# Substitutions in a minibinder against a helix-turn-helix protein

The target is a helix-turn-helix DNA binding protein from unclassified Caudoviricetes.

Target sequence: MMGGYEHGQGARLRSLRDYLGLSAKEIADELGVSIRSYQNFESGRAAIPTGVLNEVADMVHKLDELAGAYSEQDELSLAGMTTIQRRAAGIAAAANPELRLTP

Starting binder, 79 residues: MSIEEKKKEVKKLLKIYKELIEEALKRGVSKEELANYIFIYNLYKDEVKEIDKFSSDELDNYIRAIKKNIDRIREKFLS

The site centres on target residues D29 to S37, where acidic side chains lead into a loop with accessible backbone. Target P49, G51 and E55 extend this surface, which the binder covers with helices 2 and 3. Structures and binding outcomes here are all predictions, untested by experiment.

Each variant is built from and compared with the reference, the best design so far. Residues belong to the binder unless marked as the target's.

## N61Q

The binder is altered by N61Q, and its predicted grip tightens. In helix 3, N61 hydrogen-bonds to target D29 and the backbone of target I35. Glutamine keeps these bonds, adds one to the backbone of target V33 and rests against target S34. Its extra methylene probably brings the amide within reach of the loop. This variant becomes the reference.

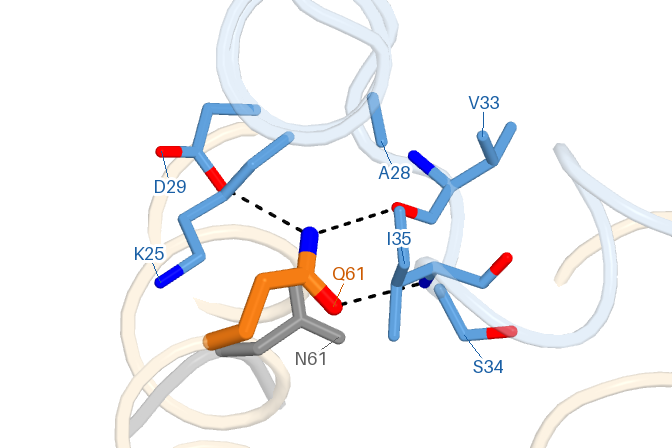
N61Q near target D29, V33, S34 and I35, with the old side chain gray, the new one orange and target residues blue. Each close-up shows one of several predicted models, with close polar atoms joined by dashes; only those that persist from model to model count as bonds in the text.

## Y17W/L20A/F54M

Y17W/L20A/F54M is expected to weaken binding greatly. Y17 and L20 in helix 1 have no lasting target contact, while the loop residue F54 lies against target R36. The variant cannot be placed reliably on the target. Shortening L20 might undermine the binder's fold, but its effect is not isolated.

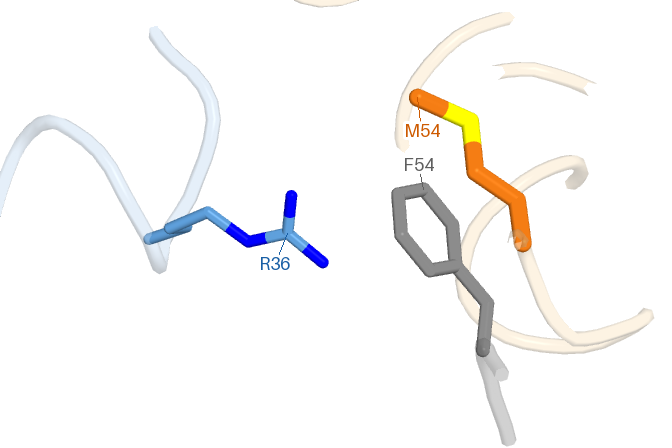
F54M beside target R36.

## N36L/E58D/R72E

For N36L/E58D/R72E, the computed call is much worse. L36 in helix 2 extends its contact from target G51 to target P49 and E55, and D58 in helix 3 retains the salt bridge to target R36. Further along helix 3, R72 had bonded to the backbone of target E30 and L31 and paired with target E55. Glutamate loses all this and sets acid beside acid, a plausible contributor to the decline.

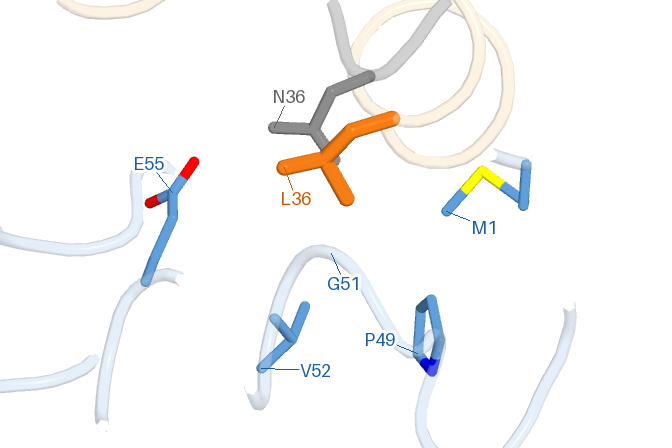
N36L near target P49, G51 and E55.

## Q61I/A65L/R72M

Q61I/A65L/R72M may render the binder far less potent than the reference, by prediction. No dependable bound arrangement emerges. The hydrophobic replacements cannot reproduce the polar bonds of Q61 and R72, and leucine may crowd the spot where A65 meets target G32.

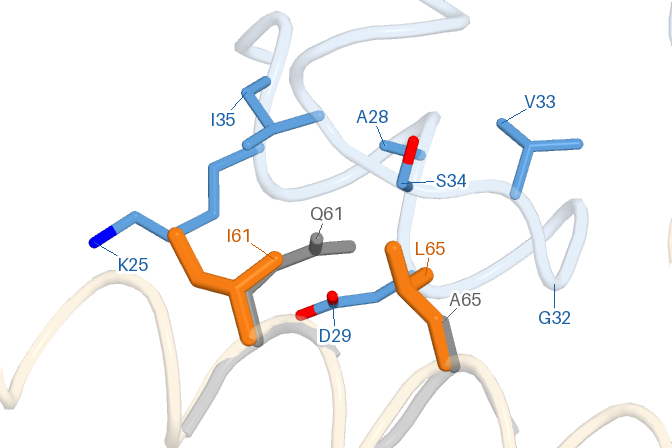
Q61I and A65L, overlaid on the reference pose, near target D29 and G32 to I35.

## N36H/L43V/K53R

With N36H/L43V/K53R, the modelled grip loosens sharply. In the reference, these helix 2 residues touch target G51, F41 and, marginally, R36, respectively. The variant's position on the target is uncertain, so contacts cannot show which substitution matters.

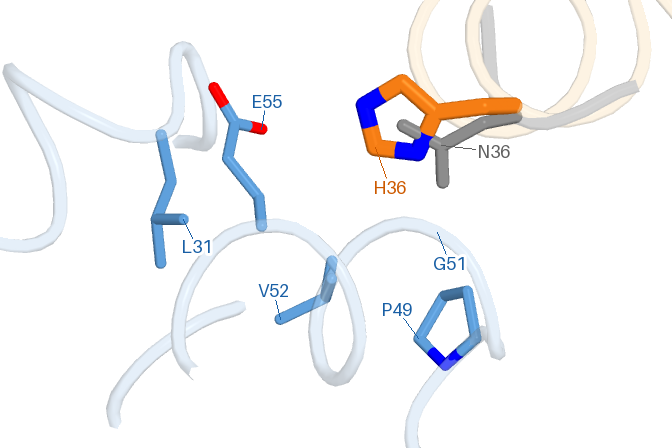
N36H near target P49, G51 and E55.

## R72M

R72M is expected to weaken binding. Methionine only grazes target E55, losing arginine's salt bridge and backbone hydrogen bonds, and nearby K68 loses its hold on target E30. This single substitution suggests that position 72 needs a positive, hydrogen-bonding tip as well as length.

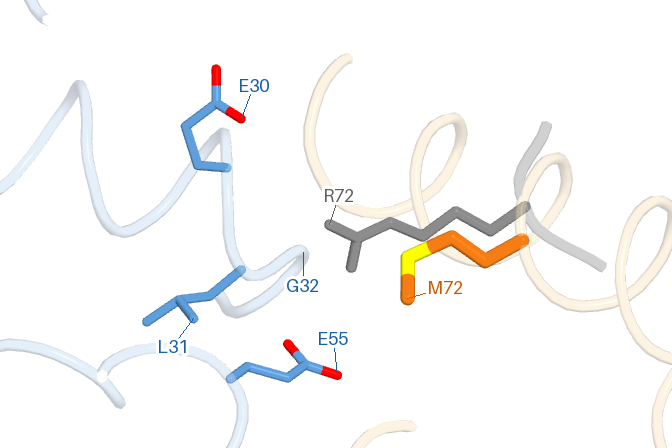
R72M near target E30, L31 and E55.

## E47N/Q61Y/K68Y

The prediction for E47N/Q61Y/K68Y is much worse. In the reference, E47 of helix 2 hydrogen-bonds to target S34 and S37, Q61 engages the target backbone, and K68 pairs with target E30. A shorter amide and two bulky rings plausibly disrupt this network, though there is no trustworthy complex to inspect.

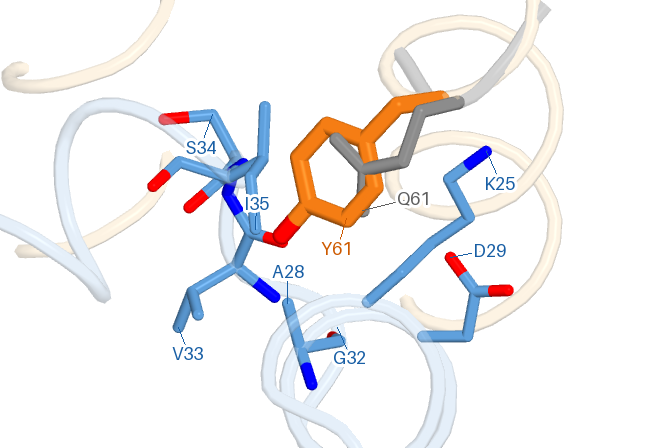
Q61Y, overlaid on the reference pose, near target D29, V33 and I35.

## L43F

L43F may leave the binder far less potent in predicted binding. L43 sits against target F41, and with phenylalanine in its place the binder finds no convincing fit. Although two aromatic rings can pair well, the space here probably suits leucine's smaller shape.

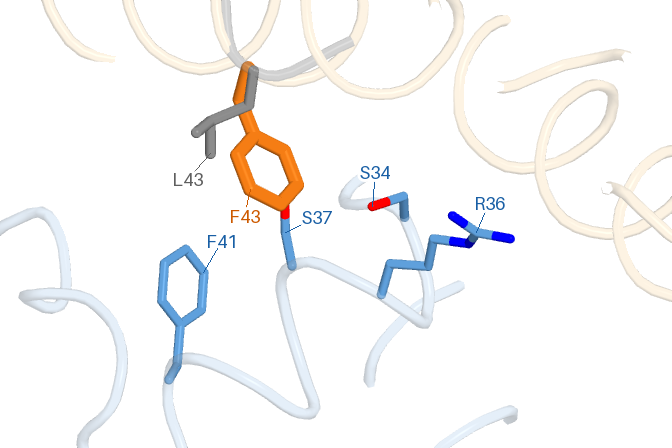
L43F, overlaid on the reference pose, near target S37 and F41.

## F39I

Altering the binder by F39I tightens its computed grip. F39 in helix 2 rests on target P49. Isoleucine keeps that contact and, in this model, also reaches target G3 and Y5. A compact, branched side chain may fit beside the proline better than a ring does. F39I joins the reference.

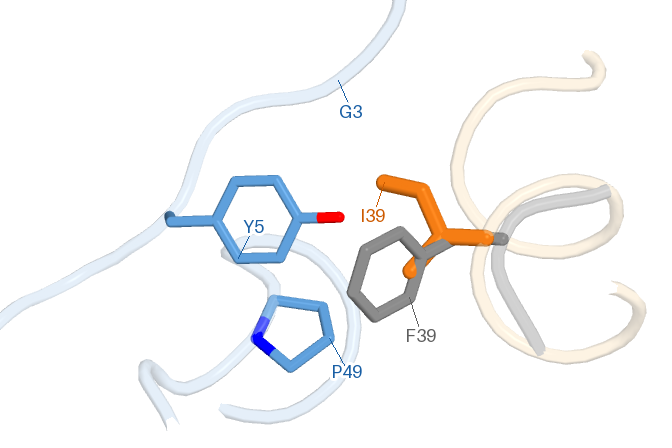
F39I with target G3, Y5 and P49.

## E32V/Y44I/R72K

E32V/Y44I/R72K is expected to improve binding. In helix 2, V32 drops a faint contact with target M2, while I44 gives up tyrosine's bond to the backbone of target G32 and its packing against target V33 and S34. K72 holds target E55 and the backbone of target E30 but releases target L31. A65 gains contact with target V33. These changes, mostly losses, do not explain the improvement. All three substitutions are carried forward.

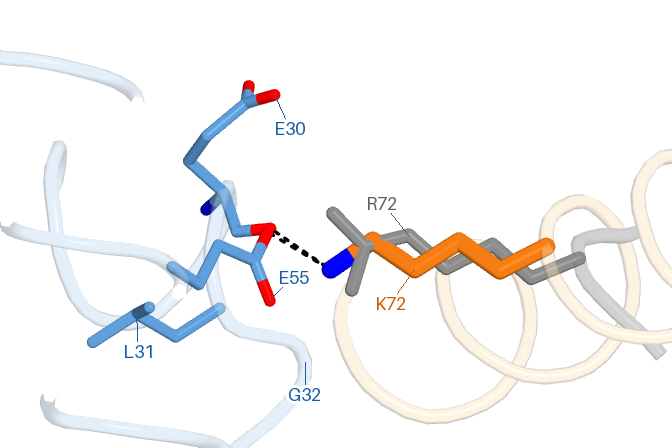
R72K near target E30, L31 and E55.

## K72R

For K72R, the computed call is no appreciable difference. Arginine restores the bond to the backbone of target L31, while N69 loses packing against target G32. Either base pairs with target E55, so charge seems to matter more than the added bond. The reference keeps lysine.

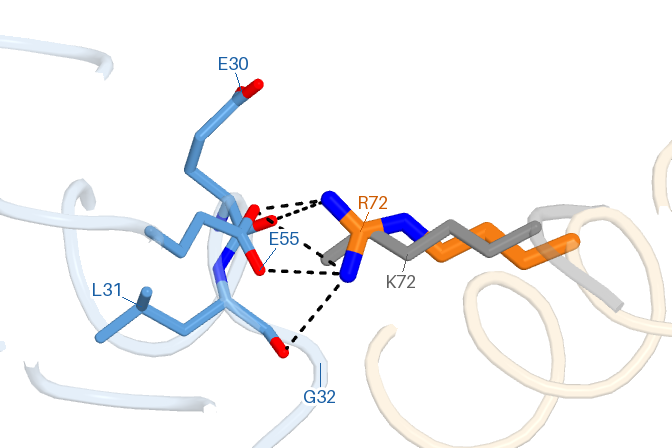
K72R near target E30, L31 and E55.

## L43D/A65T/K72R

L43D/A65T/K72R may make the binder less potent, as modelled. T65 preserves alanine's contacts with target G32 and V33, but D43 only brushes target S37 and F41. Since K72R alone is neutral, lost hydrophobic packing at 43 is a reasonable explanation, although A65T may contribute.

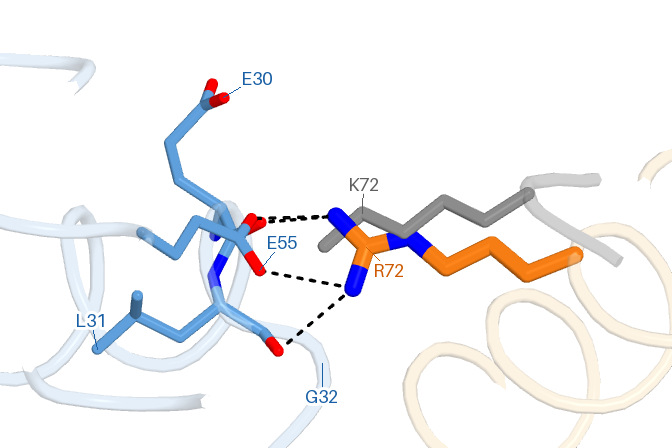
K72R in this variant, with target E30, L31 and E55.

## Y17W/F54M/K72R

After Y17W/F54M/K72R, the predicted grip stays much as it was. W17 remains off the interface, M54 loses phenylalanine's contact with target R36, and R72 again reaches target L31. This tolerance points to L20A as the likely liability in Y17W/L20A/F54M, though the backgrounds differ.

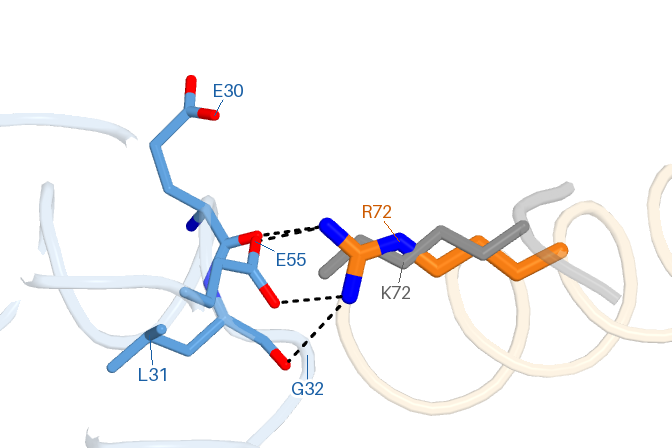
K72R beside target E30 to G32 and E55.

## N36L/E47Q/K72D

N36L/E47Q/K72D is expected to weaken binding severely, and yields no reliable complex. Aspartate at 72 would face the acidic target E55, echoing R72E. However, both variants also carry N36L, and E47Q removes the charge from the partner of target S34 and S37, so the cause is unresolved.

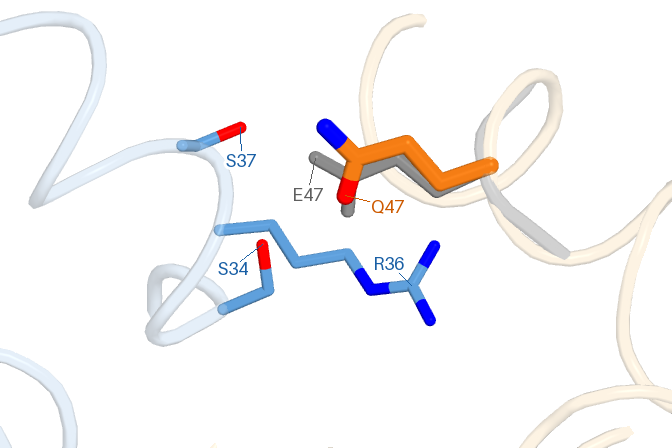
E47Q, overlaid on the reference pose, near target S34, R36 and S37.

## K53D

The prediction for K53D is essentially no difference. K53, at the end of helix 2, makes no persistent target contact, and aspartate scarcely reaches target R36. The charge reversal is probably too peripheral to matter alone, and it is not retained.

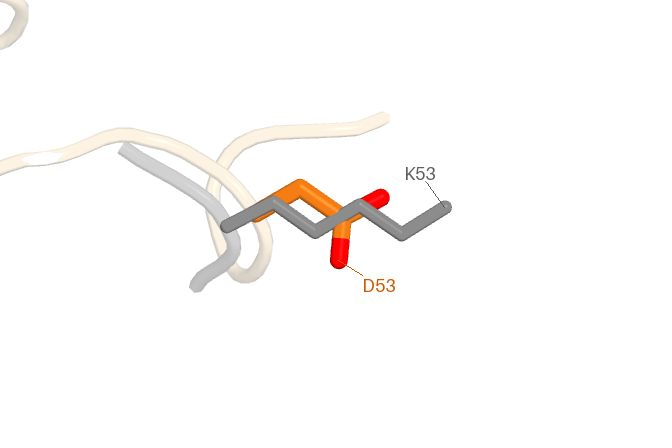
K53D, with no target residue near enough to draw.

## F54M/K67T/K72R

F54M/K67T/K72R may leave the binder about equally potent, by computation. Position 54 again loses target R36, position 67 in helix 3 stays clear of the target, and R72 repeats lysine's interactions. The main polar contacts survive, which may explain the tolerance. The reference stands.

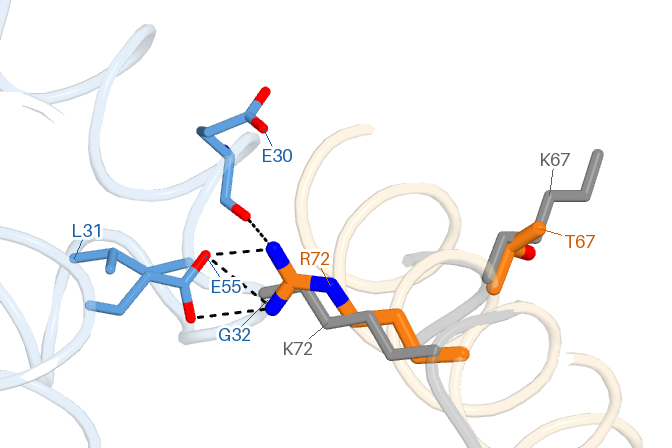
K72R and K67T, with target E30, L31, G32 and E55.

## K53D/F54M/K72R

The binder is altered by K53D/F54M/K72R, and its modelled grip loosens. Neither D53 nor M54 holds the target steadily, while R72 keeps lysine's partners. Elsewhere, E58 loses its salt bridge to target R36, and Q61 its hydrogen bond to target D29. Substitutions tolerated in other variants may together shift the start of helix 3.

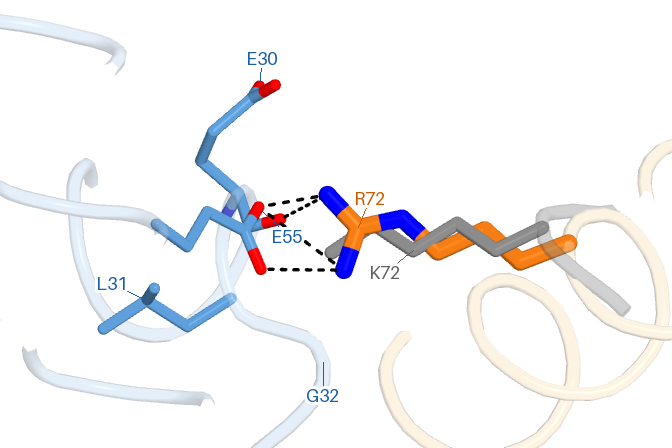
K72R with target E30 and E55 nearby.

## N36Q/I39W/F54W

N36Q/I39W/F54W is expected to weaken binding greatly. Q36 stays on target G51 and adds a hydrogen bond to target E55, W39 still meets target P49, and W54 makes only glancing contact with target R36. These modest changes do not account for so large a decline, though the tryptophans may be hard to accommodate.

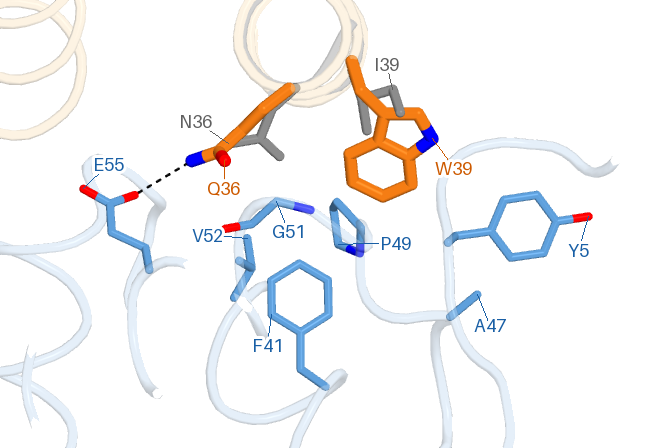
N36Q and I39W near target P49, G51 and E55.

## The final design: E32V/F39I/Y44I/N61Q/R72K

The best design in the series ranks far above the start in predicted binding, and its interface is modelled with confidence.

Final sequence: MSIEEKKKEVKKLLKIYKELIEEALKRGVSKVELANYIIIYNLIKDEVKEIDKFSSDELDQYIRAIKKNIDKIREKFLS

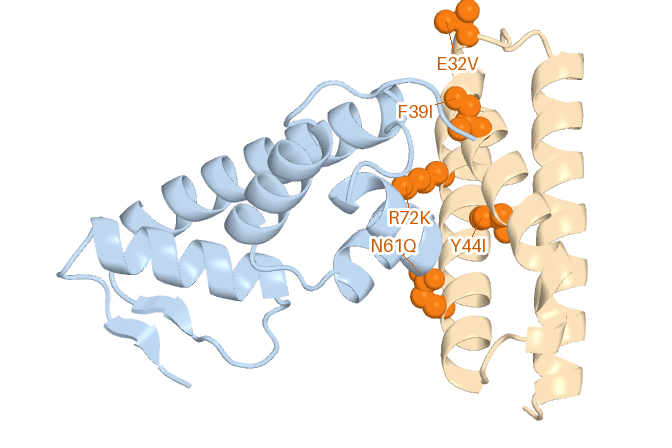
The final complex, with the target pale blue, the binder pale orange and side chains that differ from the start as orange spheres.

## What this target wants

The predictions favor a polar helix 3 that engages the target's backbone and acidic side chains. Glutamine at 61 reaches target D29 and the backbone of target V33 and I35, while lysine or arginine at 72 pairs with target E55. Around them, E58, R64 and K68 form salt bridges with target R36, D29 and E30, respectively, and the small A65 lies against the target loop, although none of these four is varied alone.

On helix 2, the predictions favor medium aliphatic side chains: isoleucine at 39 against target P49 and leucine at 43 against target F41. N36 and E47 are prudent to keep, since every combination replacing either ranks much lower.

The models argue against an uncharged or acidic residue at 72 and aromatic bulk at 39 or 43. More tentatively, they disfavor an acid at 43, hydrophobic residues at 61 and shortening L20. Positions 17, 53, 54 and 67 allow some variation, but substitutions tolerated separately can weaken predicted binding when combined.